Side-chain changes in a nanobody designed against a RelE/StbE family toxin

The target was a type II toxin-antitoxin mRNA interferase toxin of the RelE/StbE family, from Methanomicrobiales: MTKIEIKRDVERYLEKNLSIAEDIIDKIKKCLGEYLFVNINSCNKHELKGNCKGFWRLHVPHDHVVIYVIEGAEPNRYAAVLKIMTEKKYHNWLKSC

The starting binder was a nanobody (VHH): EVQLVESGGGVVQPGGSLRLSCAASGFFFSLYMMYWYRQAAGIERELIASISSKGSTRYADSVKGRFTISRDNSENTMYLQMNSLRAEDTGLYYCVKDDTLVDYPSEDEDDLHWGQGTLVTVSS

Computed backbone of the complex, before any changes:
């Protein structure tokens, strides 16, 4: 399992939304820790395009999306989770890319 | 900012007990793996206990059965109950936060945030 960094703004969002936080964190650990570089059906991950190239998104429970980047150097690359938002906000945010 | 403030250290006779506390702030405490390390004079820092976000614990052989790590996520506080203390337990005890989401101790010291330490002295 690879390490995962969580930016403070994402932590604050989860602290304010305790009822959904455990499910979202469990998905992050599975998909960005256990399966960061492996495509499995339950981990809906995708690198963004255009002006957002280099950012990735992962769909998480409760109609949320996390935005992450891959940091570090081989063989110790890892995910840093930068943003979390609802799917509705994510689709609007994508238009700004 | 991450702050870790240890307390509860002091002087105790062999066979005695102490309870250390670590007050944590500046991060979502319940998400992270937490540790107690100790350092005796002239020796490298030793990981002695760890507690995961879900409460799973691990201990170094040197303290197993005598020390108990626990956490109170509602109070943002970690504890170390130290029983049957020995002279070799003397040292500076650090509260440590893993800066990453992991289920096992990080091997990279750059991933750790350290408190200032609290001194425990076991003297006969």
């Amino acid at each position: 399992m690879t390490k995962i960094e969580i930016k403070r703004d994402v932590e604050r969002y989860l602290e304010k939304n305790l009822s959904i936080a455990e499910d979202i964190i469990d998905k992050i650990k599975k998909c960005l820790g256990e399966y960061l570089f492996v495509n499995i059906n339950s981990c809906n991950k995708h690198e963004l395009k255009g002006n957002c190239k280099g950012f990735w998104r992962l769909h998480v429970p409760h109609d949320h999306v996390v935005i992450y980047v891959i940091e570090g150097a081989e063989p110790n690359r890892y995910a840093a989770v930068l943003k979390i938002m609802t799917e509705k906000k994510y689709h609007n945010w994508l238009k700004s890319c | 900012e991450v702050q870790l403030v240890e307390s509860g250290g002091g002087v105790v006779q062999p066979g005695g007990s102490l309870r250390l506390s670590c007050a944590a702030s500046g991060f979502f405490f319940s998400l992270y793996m937490m540790y107690w390390y100790r350092q005796a004079a002239g020796i490298e820092r030793e990981l002695i206990a760890s507690i995961s976000s879900k409460g799973s614990t691990r201990y170094a052989d040197s303290v197993k059965g005598r020390f108990t790590i626990s956490r109170d996520n509602s109070e943002n506080t970690m504890y170390l109950q130290m029983n049957s203390l020995r002279a070799e337990d003397t040292g500076l005890y650090y509260c440590v936060k893993d800066d990453t989401l992991v289920d096992y101790p990080s091997e990279d010291e750059d991933d750790l945030h350290w408190g200032q330490g609290t001194l425990v002295t076991v003297s006969s």

The site combined the target's N-terminal stretch, Met1 to Ile6, with a helical surface between Arg8 and Lys29. Numbering runs sequentially along each chain and follows no antibody scheme. All structures and effects here are computed predictions, and real binding may differ.

In the binder's CDR1, Gly26 and Phe28 made backbone hydrogen bonds to target Arg8 and Glu11, respectively. Phe28 also lay against target Glu11, Leu14, Glu15 and Leu18, while Leu31 met target Ile25 and Tyr32 hydrogen-bonded to target Glu11. Lys54 in CDR2 formed salt bridges with target Glu22 and Asp26. CDR3 followed the N-terminal stretch, with Leu101 bonded backbone to backbone with target Ile4.

Each trial made substitutions in the template, the best binder so far, which at first was the starting nanobody.

In trial 1, changing phenylalanine 27 to lysine and lysine 54 to tyrosine gave a binder predicted to be far looser than the template. Phe27 had only grazed the target, whereas tyrosine at 54 could not replace the charge paired with target Glu22 and Asp26. The variant had no reliable placement on the target, and either substitution could have been responsible.

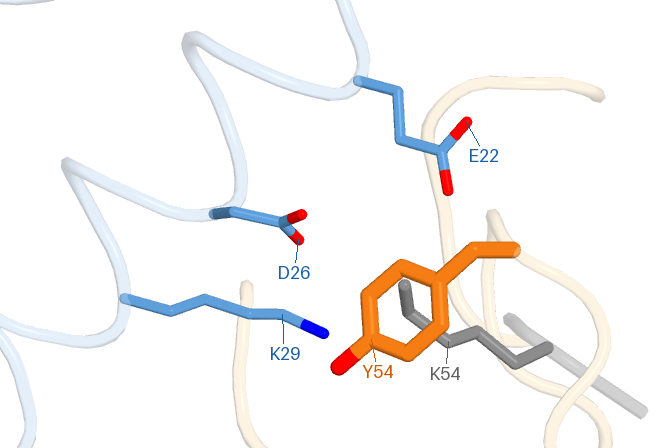
Lysine 54 to tyrosine, with the old side chain in gray, the new one in orange, and target Glu22, Asp26 and Lys29 in blue. In every panel, a dashed line is a polar contact in that particular model; the text follows the consensus of the predictions, so the two can differ.

Binding after tyrosine 32 to leucine, in trial 2, was predicted to be much weaker, and no dependable complex emerged. Tyr32 had both rested against target Glu11 and hydrogen-bonded to it. Leucine has neither the flat ring nor the hydroxyl, so hydrophobicity alone seemed insufficient here.

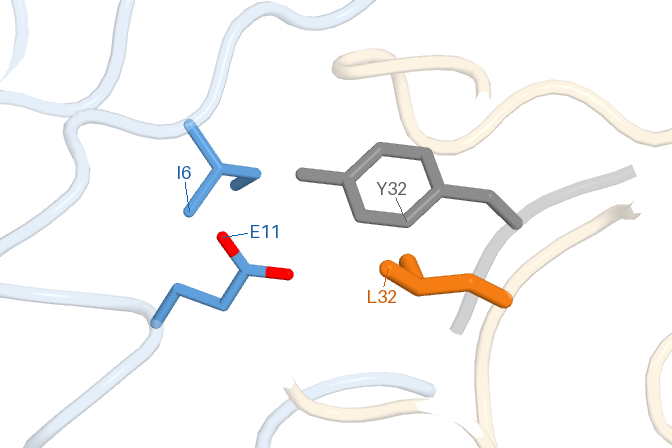
Tyrosine 32 to leucine, beside target Ile6 and Glu11.

Following phenylalanine 27 to tyrosine and tyrosine 32 to glycine, in trial 3, the binder was expected to hold far less tightly. Its position on the target became uncertain. The first substitution only added a hydroxyl at the rim of the site, so removing the side chain that engaged target Glu11 was the likelier cause.

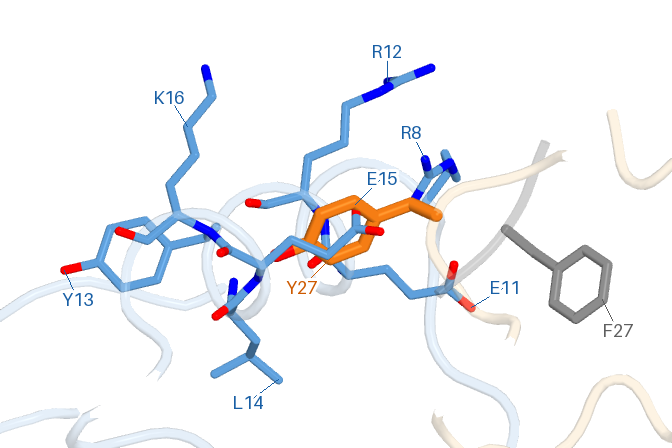
Phenylalanine 27 to tyrosine, laid onto the template's pose near target Arg8, Glu11 and Glu15.

When trial 4 paired phenylalanine 27 to tyrosine with tyrosine 32 to tryptophan, the modelled interaction weakened sharply, leaving no trustworthy pose. Tryptophan kept position 32 aromatic, but its larger ring and differently placed hydrogen-bond donor may have fitted poorly against target Glu11.

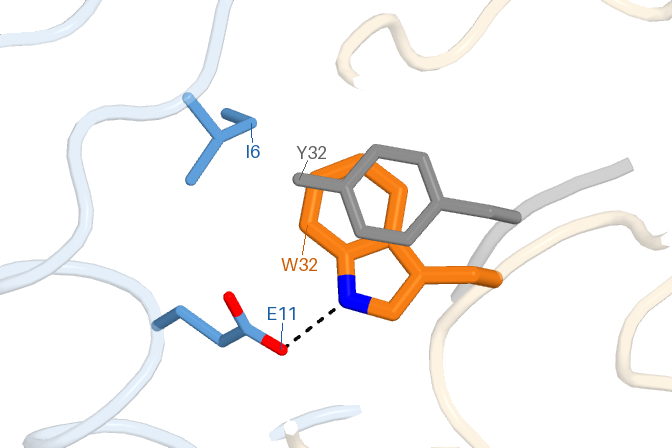
Tyrosine 32 to tryptophan, beside target Ile6 and Glu11.

In trial 5, tyrosine 104 to glutamate and glutamate 107 to threonine made the binder tighter in the prediction, and both CDR3 substitutions entered the template. Tyr104 had hydrogen-bonded to the backbone of target Met1. Glu104 made no lasting contact, nor did position 107 before or after, so the contacts at these positions did not explain the gain.

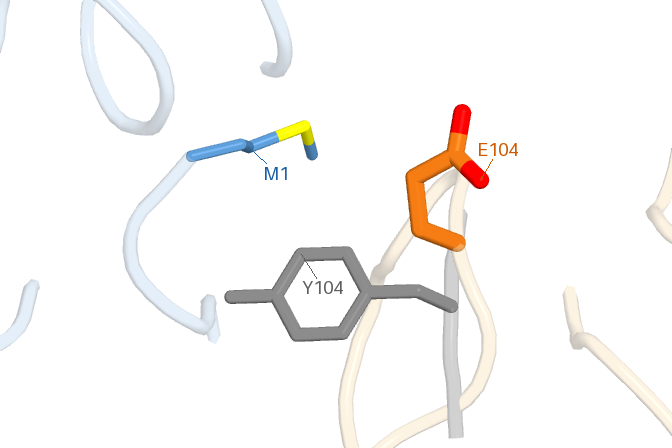
Tyrosine 104 to glutamate, near target Met1.

Predicted binding was far weaker after trial 6, which changed phenylalanine 28 to glutamine, tyrosine 32 to histidine and leucine 101 to tryptophan. No convincing complex formed. Leu101 had been nestled against target Ile4, Ile6 and Ile25, where tryptophan may have been too bulky, but two CDR1 contacts were altered at the same time.

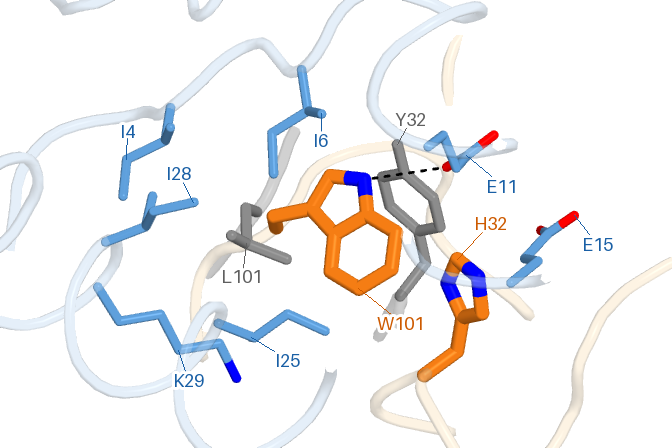
Leucine 101 to tryptophan and tyrosine 32 to histidine, among target Ile4, Ile6, Glu11 and Ile25.

Following phenylalanine 28 to isoleucine, threonine 100 to proline and aspartate 103 to serine, in trial 7, the nanobody was expected to bind much less tightly and could not be placed reliably. It gave up the ring against target Leu14 and Leu18 and the charge paired with target Lys29, while proline constrained the loop beside target Lys3. Any of these could have contributed.

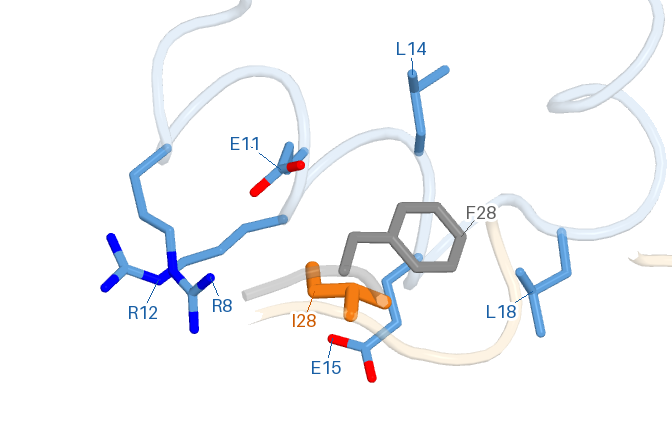
Phenylalanine 28 to isoleucine, facing target Glu11, Leu14, Glu15 and Leu18.

When lysine 54 to glycine and threonine 100 to isoleucine were applied in trial 8, the computed interaction weakened. Thr100 had touched only target Lys3, and isoleucine reached target Ile4 and Glu5 as well. However, Gly54 lost the salt bridge to target Asp26, and binder Ser53 lost a hydrogen bond to target Lys29. The CDR2 losses may have outweighed the added packing.

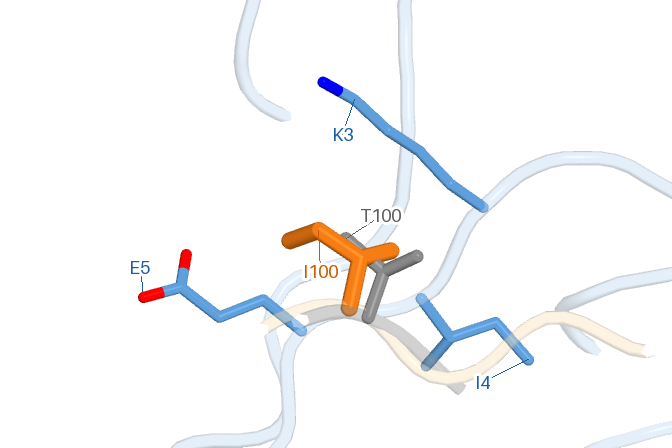
Threonine 100 to isoleucine, alongside target Lys3, Ile4 and Glu5.

In trial 9, aspartate 98 to valine gave a binder predicted to be tighter, and it became the template. Neither residue at this CDR3 position held a contact with the target. Elsewhere, binder Thr100 spread onto target Ile4 and Glu5, binder Asp108 gained a salt bridge to target Lys3, and binder Asp103 lost its bridge to target Lys29. Replacing a charge near the loop's base with a branched nonpolar group may have changed how the loop sat.

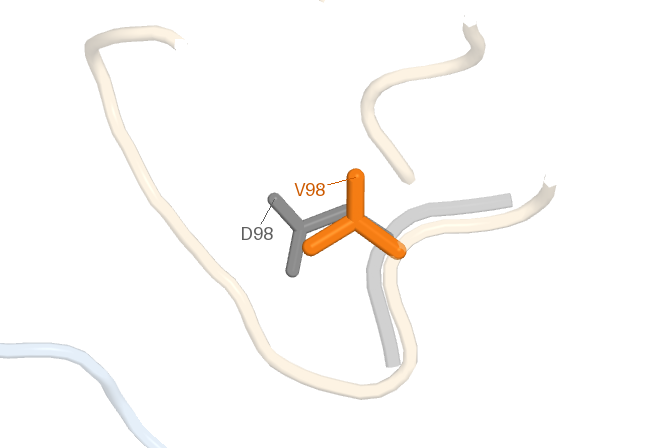
Aspartate 98 to valine, with no target residue near enough to be drawn.

Binding after aspartate 103 to phenylalanine, in trial 10, was computed to be far weaker. The ring kept the aspartate's contact with target Met1 and added target Lys29 and Gly33, so lost packing was not the explanation. A small acidic group may simply suit the positive surroundings of the target's N-terminus and Lys29 better.

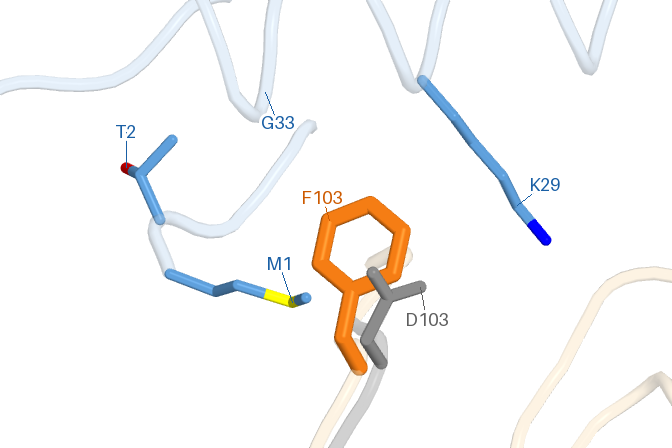
Aspartate 103 to phenylalanine, among target Met1, Thr2, Lys29 and Gly33.

Following lysine 54 to glycine, aspartate 99 to asparagine and threonine 100 to tyrosine, in trial 11, the nanobody was expected to bind more tightly, and all three were carried forward. Tyr100 covered target Lys3, Ile4 and Glu5 and newly reached Tyr78 on a target strand. Position 99 had no stable contact either way.

The gain came despite losing the salt bridges from binder Lys54 to target Glu22 and Asp26, along with the Asp108 bridge and Asp111 packing that the binder had made to target Lys3. The ring's longer reach was a plausible reason, though no variant isolated it.

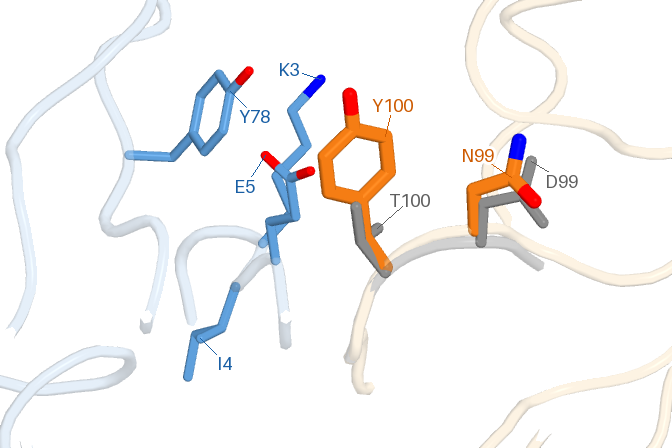
Threonine 100 to tyrosine and aspartate 99 to asparagine, with target Lys3, Ile4, Glu5 and Tyr78.

When trial 12 changed phenylalanine 27 to leucine, leucine 101 to tyrosine and aspartate 103 to leucine, predicted binding fell steeply. Position 27 stayed marginal. Tyr101 kept the backbone bond to target Ile4 and the contact with target Lys29 but lost target Ile6, and Leu103 shifted from target Met1 to Thr2. Binder Phe28 and Leu31 picked up target Ile25 and Ile6, respectively, which apparently did not compensate for the altered CDR3 fit.

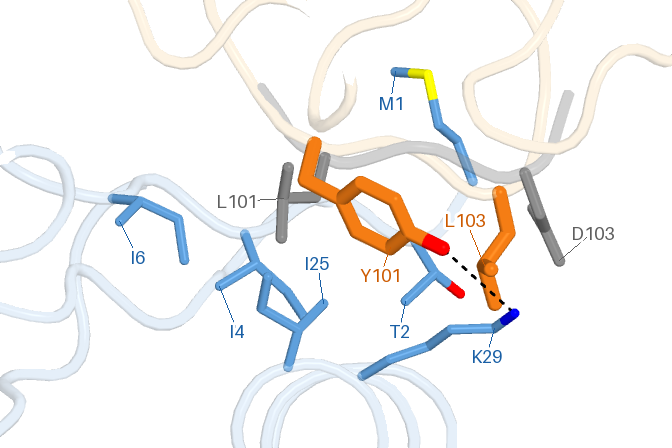
Leucine 101 to tyrosine and aspartate 103 to leucine, with target Met1, Thr2, Ile4, Ile6 and Lys29.

In trial 13, phenylalanine 28 to glutamate and leucine 101 to aspartate made the modelled binder far looser, with no settled pose. The old side chains had covered hydrophobic surface, at target Leu14 and Leu18 and at target Ile6. Burying carboxylates there would probably cost their hydration with little in return.

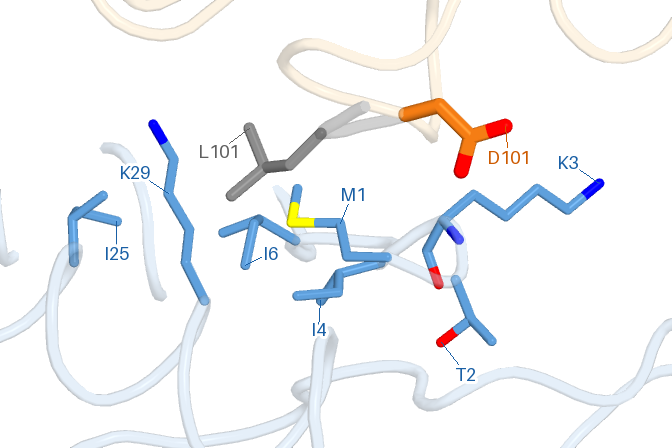
Leucine 101 to aspartate, laid onto the template's pose near target Ile4, Ile6, Ile25 and Lys29.

Binding was predicted to be much weaker after trial 14, which changed phenylalanine 28 to isoleucine, tyrosine 100 to valine and aspartate 103 to leucine. Two contacting rings became smaller branched groups, and the carboxylate beside target Met1 was removed. No reliable complex resulted, and the three effects could not be separated.

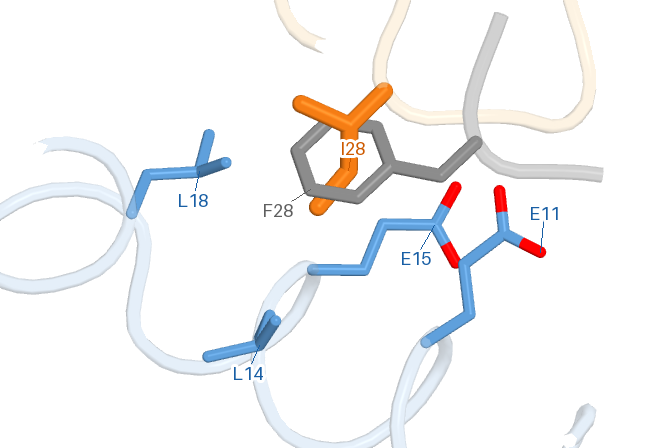
Phenylalanine 28 to isoleucine, beside target Glu11, Leu14, Glu15 and Leu18.

Following tyrosine 100 to phenylalanine, in trial 15, the nanobody was expected to bind about as tightly as the template, which kept its tyrosine. Phenylalanine covered the same target residues, Lys3, Ile4, Glu5 and Tyr78. This suggested that the ring did the packing and the hydroxyl added little.

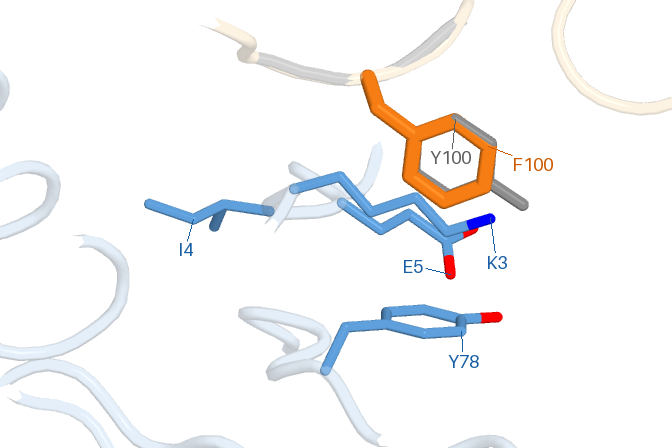
Tyrosine 100 to phenylalanine, against target Lys3, Ile4, Glu5 and Tyr78.

When phenylalanine 28 to threonine and tyrosine 32 to lysine were applied in trial 16, the computed interaction weakened greatly and the pose became uncertain. Lysine could in principle pair with target Glu11, but that possibility apparently did not make up for losing both rings around it.

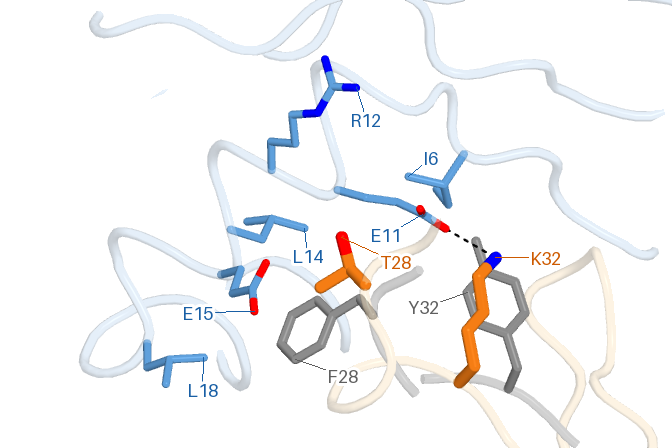
Phenylalanine 28 to threonine and tyrosine 32 to lysine, near target Ile6, Glu11, Leu14 and Leu18.

In trial 17, phenylalanine 27 to glutamine, tyrosine 32 to valine and aspartate 103 to isoleucine gave a binder predicted to be much looser, with no dependable placement. Tyr32 and Asp103 had hydrogen-bonded to target Glu11 and the backbone of target Met1, respectively. Nonpolar side chains cannot make such bonds, which may account for the loss.

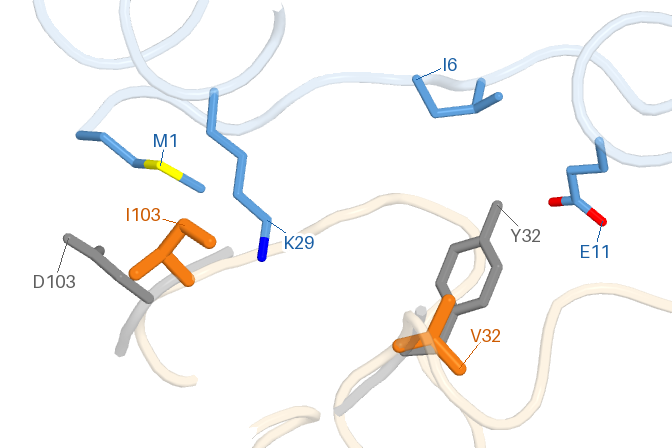
Aspartate 103 to isoleucine and tyrosine 32 to valine, laid onto the template's pose with target Met1, Ile6, Glu11 and Lys29.

Modelled binding after phenylalanine 28 to asparagine, in trial 18, was far weaker. Asn28 retained the backbone hydrogen bond to target Glu11 and still lay against target Glu11 and Glu15, but no longer touched target Leu14 or Leu18. As a lone substitution, it pointed to coverage of those leucines as the phenylalanine's main contribution.

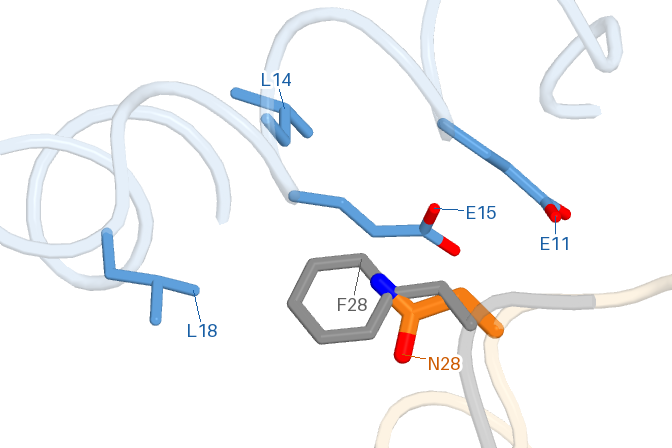
Phenylalanine 28 to asparagine, facing target Glu11, Leu14, Glu15 and Leu18.

Following phenylalanine 28 to leucine and tyrosine 32 to asparagine, in trial 19, the nanobody was expected to bind far less tightly, and no convincing complex emerged. Leucine remained hydrophobic and asparagine could still hydrogen-bond, but both are shorter than the residues they replaced. One or both may have fallen short of the target helix.

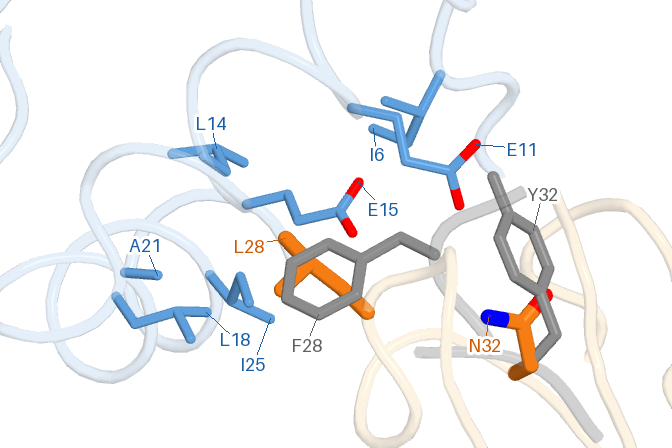
Phenylalanine 28 to leucine and tyrosine 32 to asparagine, near target Ile6, Glu11, Leu14 and Leu18.

The best design overall was the template established in trial 11: EVQLVESGGGVVQPGGSLRLSCAASGFFFSLYMMYWYRQAAGIERELIASISSGGSTRYADSVKGRFTISRDNSENTMYLQMNSLRAEDTGLYYCVKVNYLVDEPSTDEDDLHWGQGTLVTVSS

It carried lysine 54 to glycine, aspartate 98 to valine, aspartate 99 to asparagine, threonine 100 to tyrosine, tyrosine 104 to glutamate and glutamate 107 to threonine. It was predicted to bind far better than the starting nanobody, and its interface was modelled with confidence.

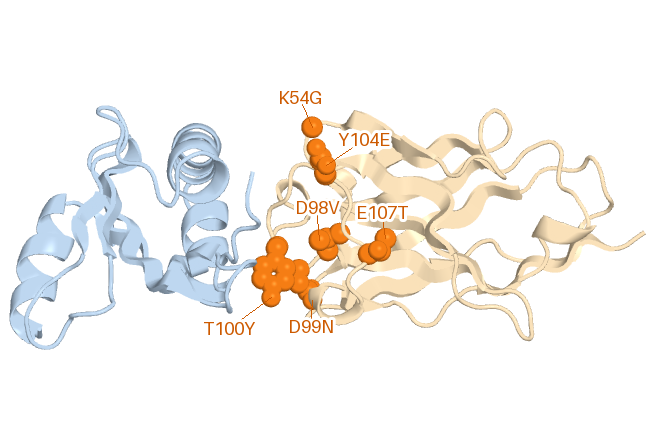
The whole final complex, with the target in pale blue, the binder in pale orange and the side chains that differ from the start as orange spheres.

Against this target, the predictions favored a binder that held the helical surface with CDR1 and the N-terminal stretch with CDR3. In CDR1, that meant phenylalanine at 28 to cover target Leu14 and Leu18, and tyrosine at 32 to offer target Glu11 both a ring and a hydrogen bond. In CDR3, it meant tyrosine or phenylalanine at 100, reaching target Tyr78, leucine at 101 against target Ile6 with its backbone bonded to target Ile4, and aspartate at 103 beside target Met1. Valine was preferred to aspartate at 98, away from direct contact. Binder Gly26, Leu31, Val102 and Asp111 completed the interface but were never varied, and the best design managed without the salt bridges of Lys54.

The predictions went against every variant that replaced binder Phe28, Tyr32, Leu101 or Asp103, although Leu101 was changed only alongside other residues. The clearest things to avoid were a small polar residue at 28, an aliphatic one at 32 and a bulky hydrophobic one at 103, even when it touched more of the target.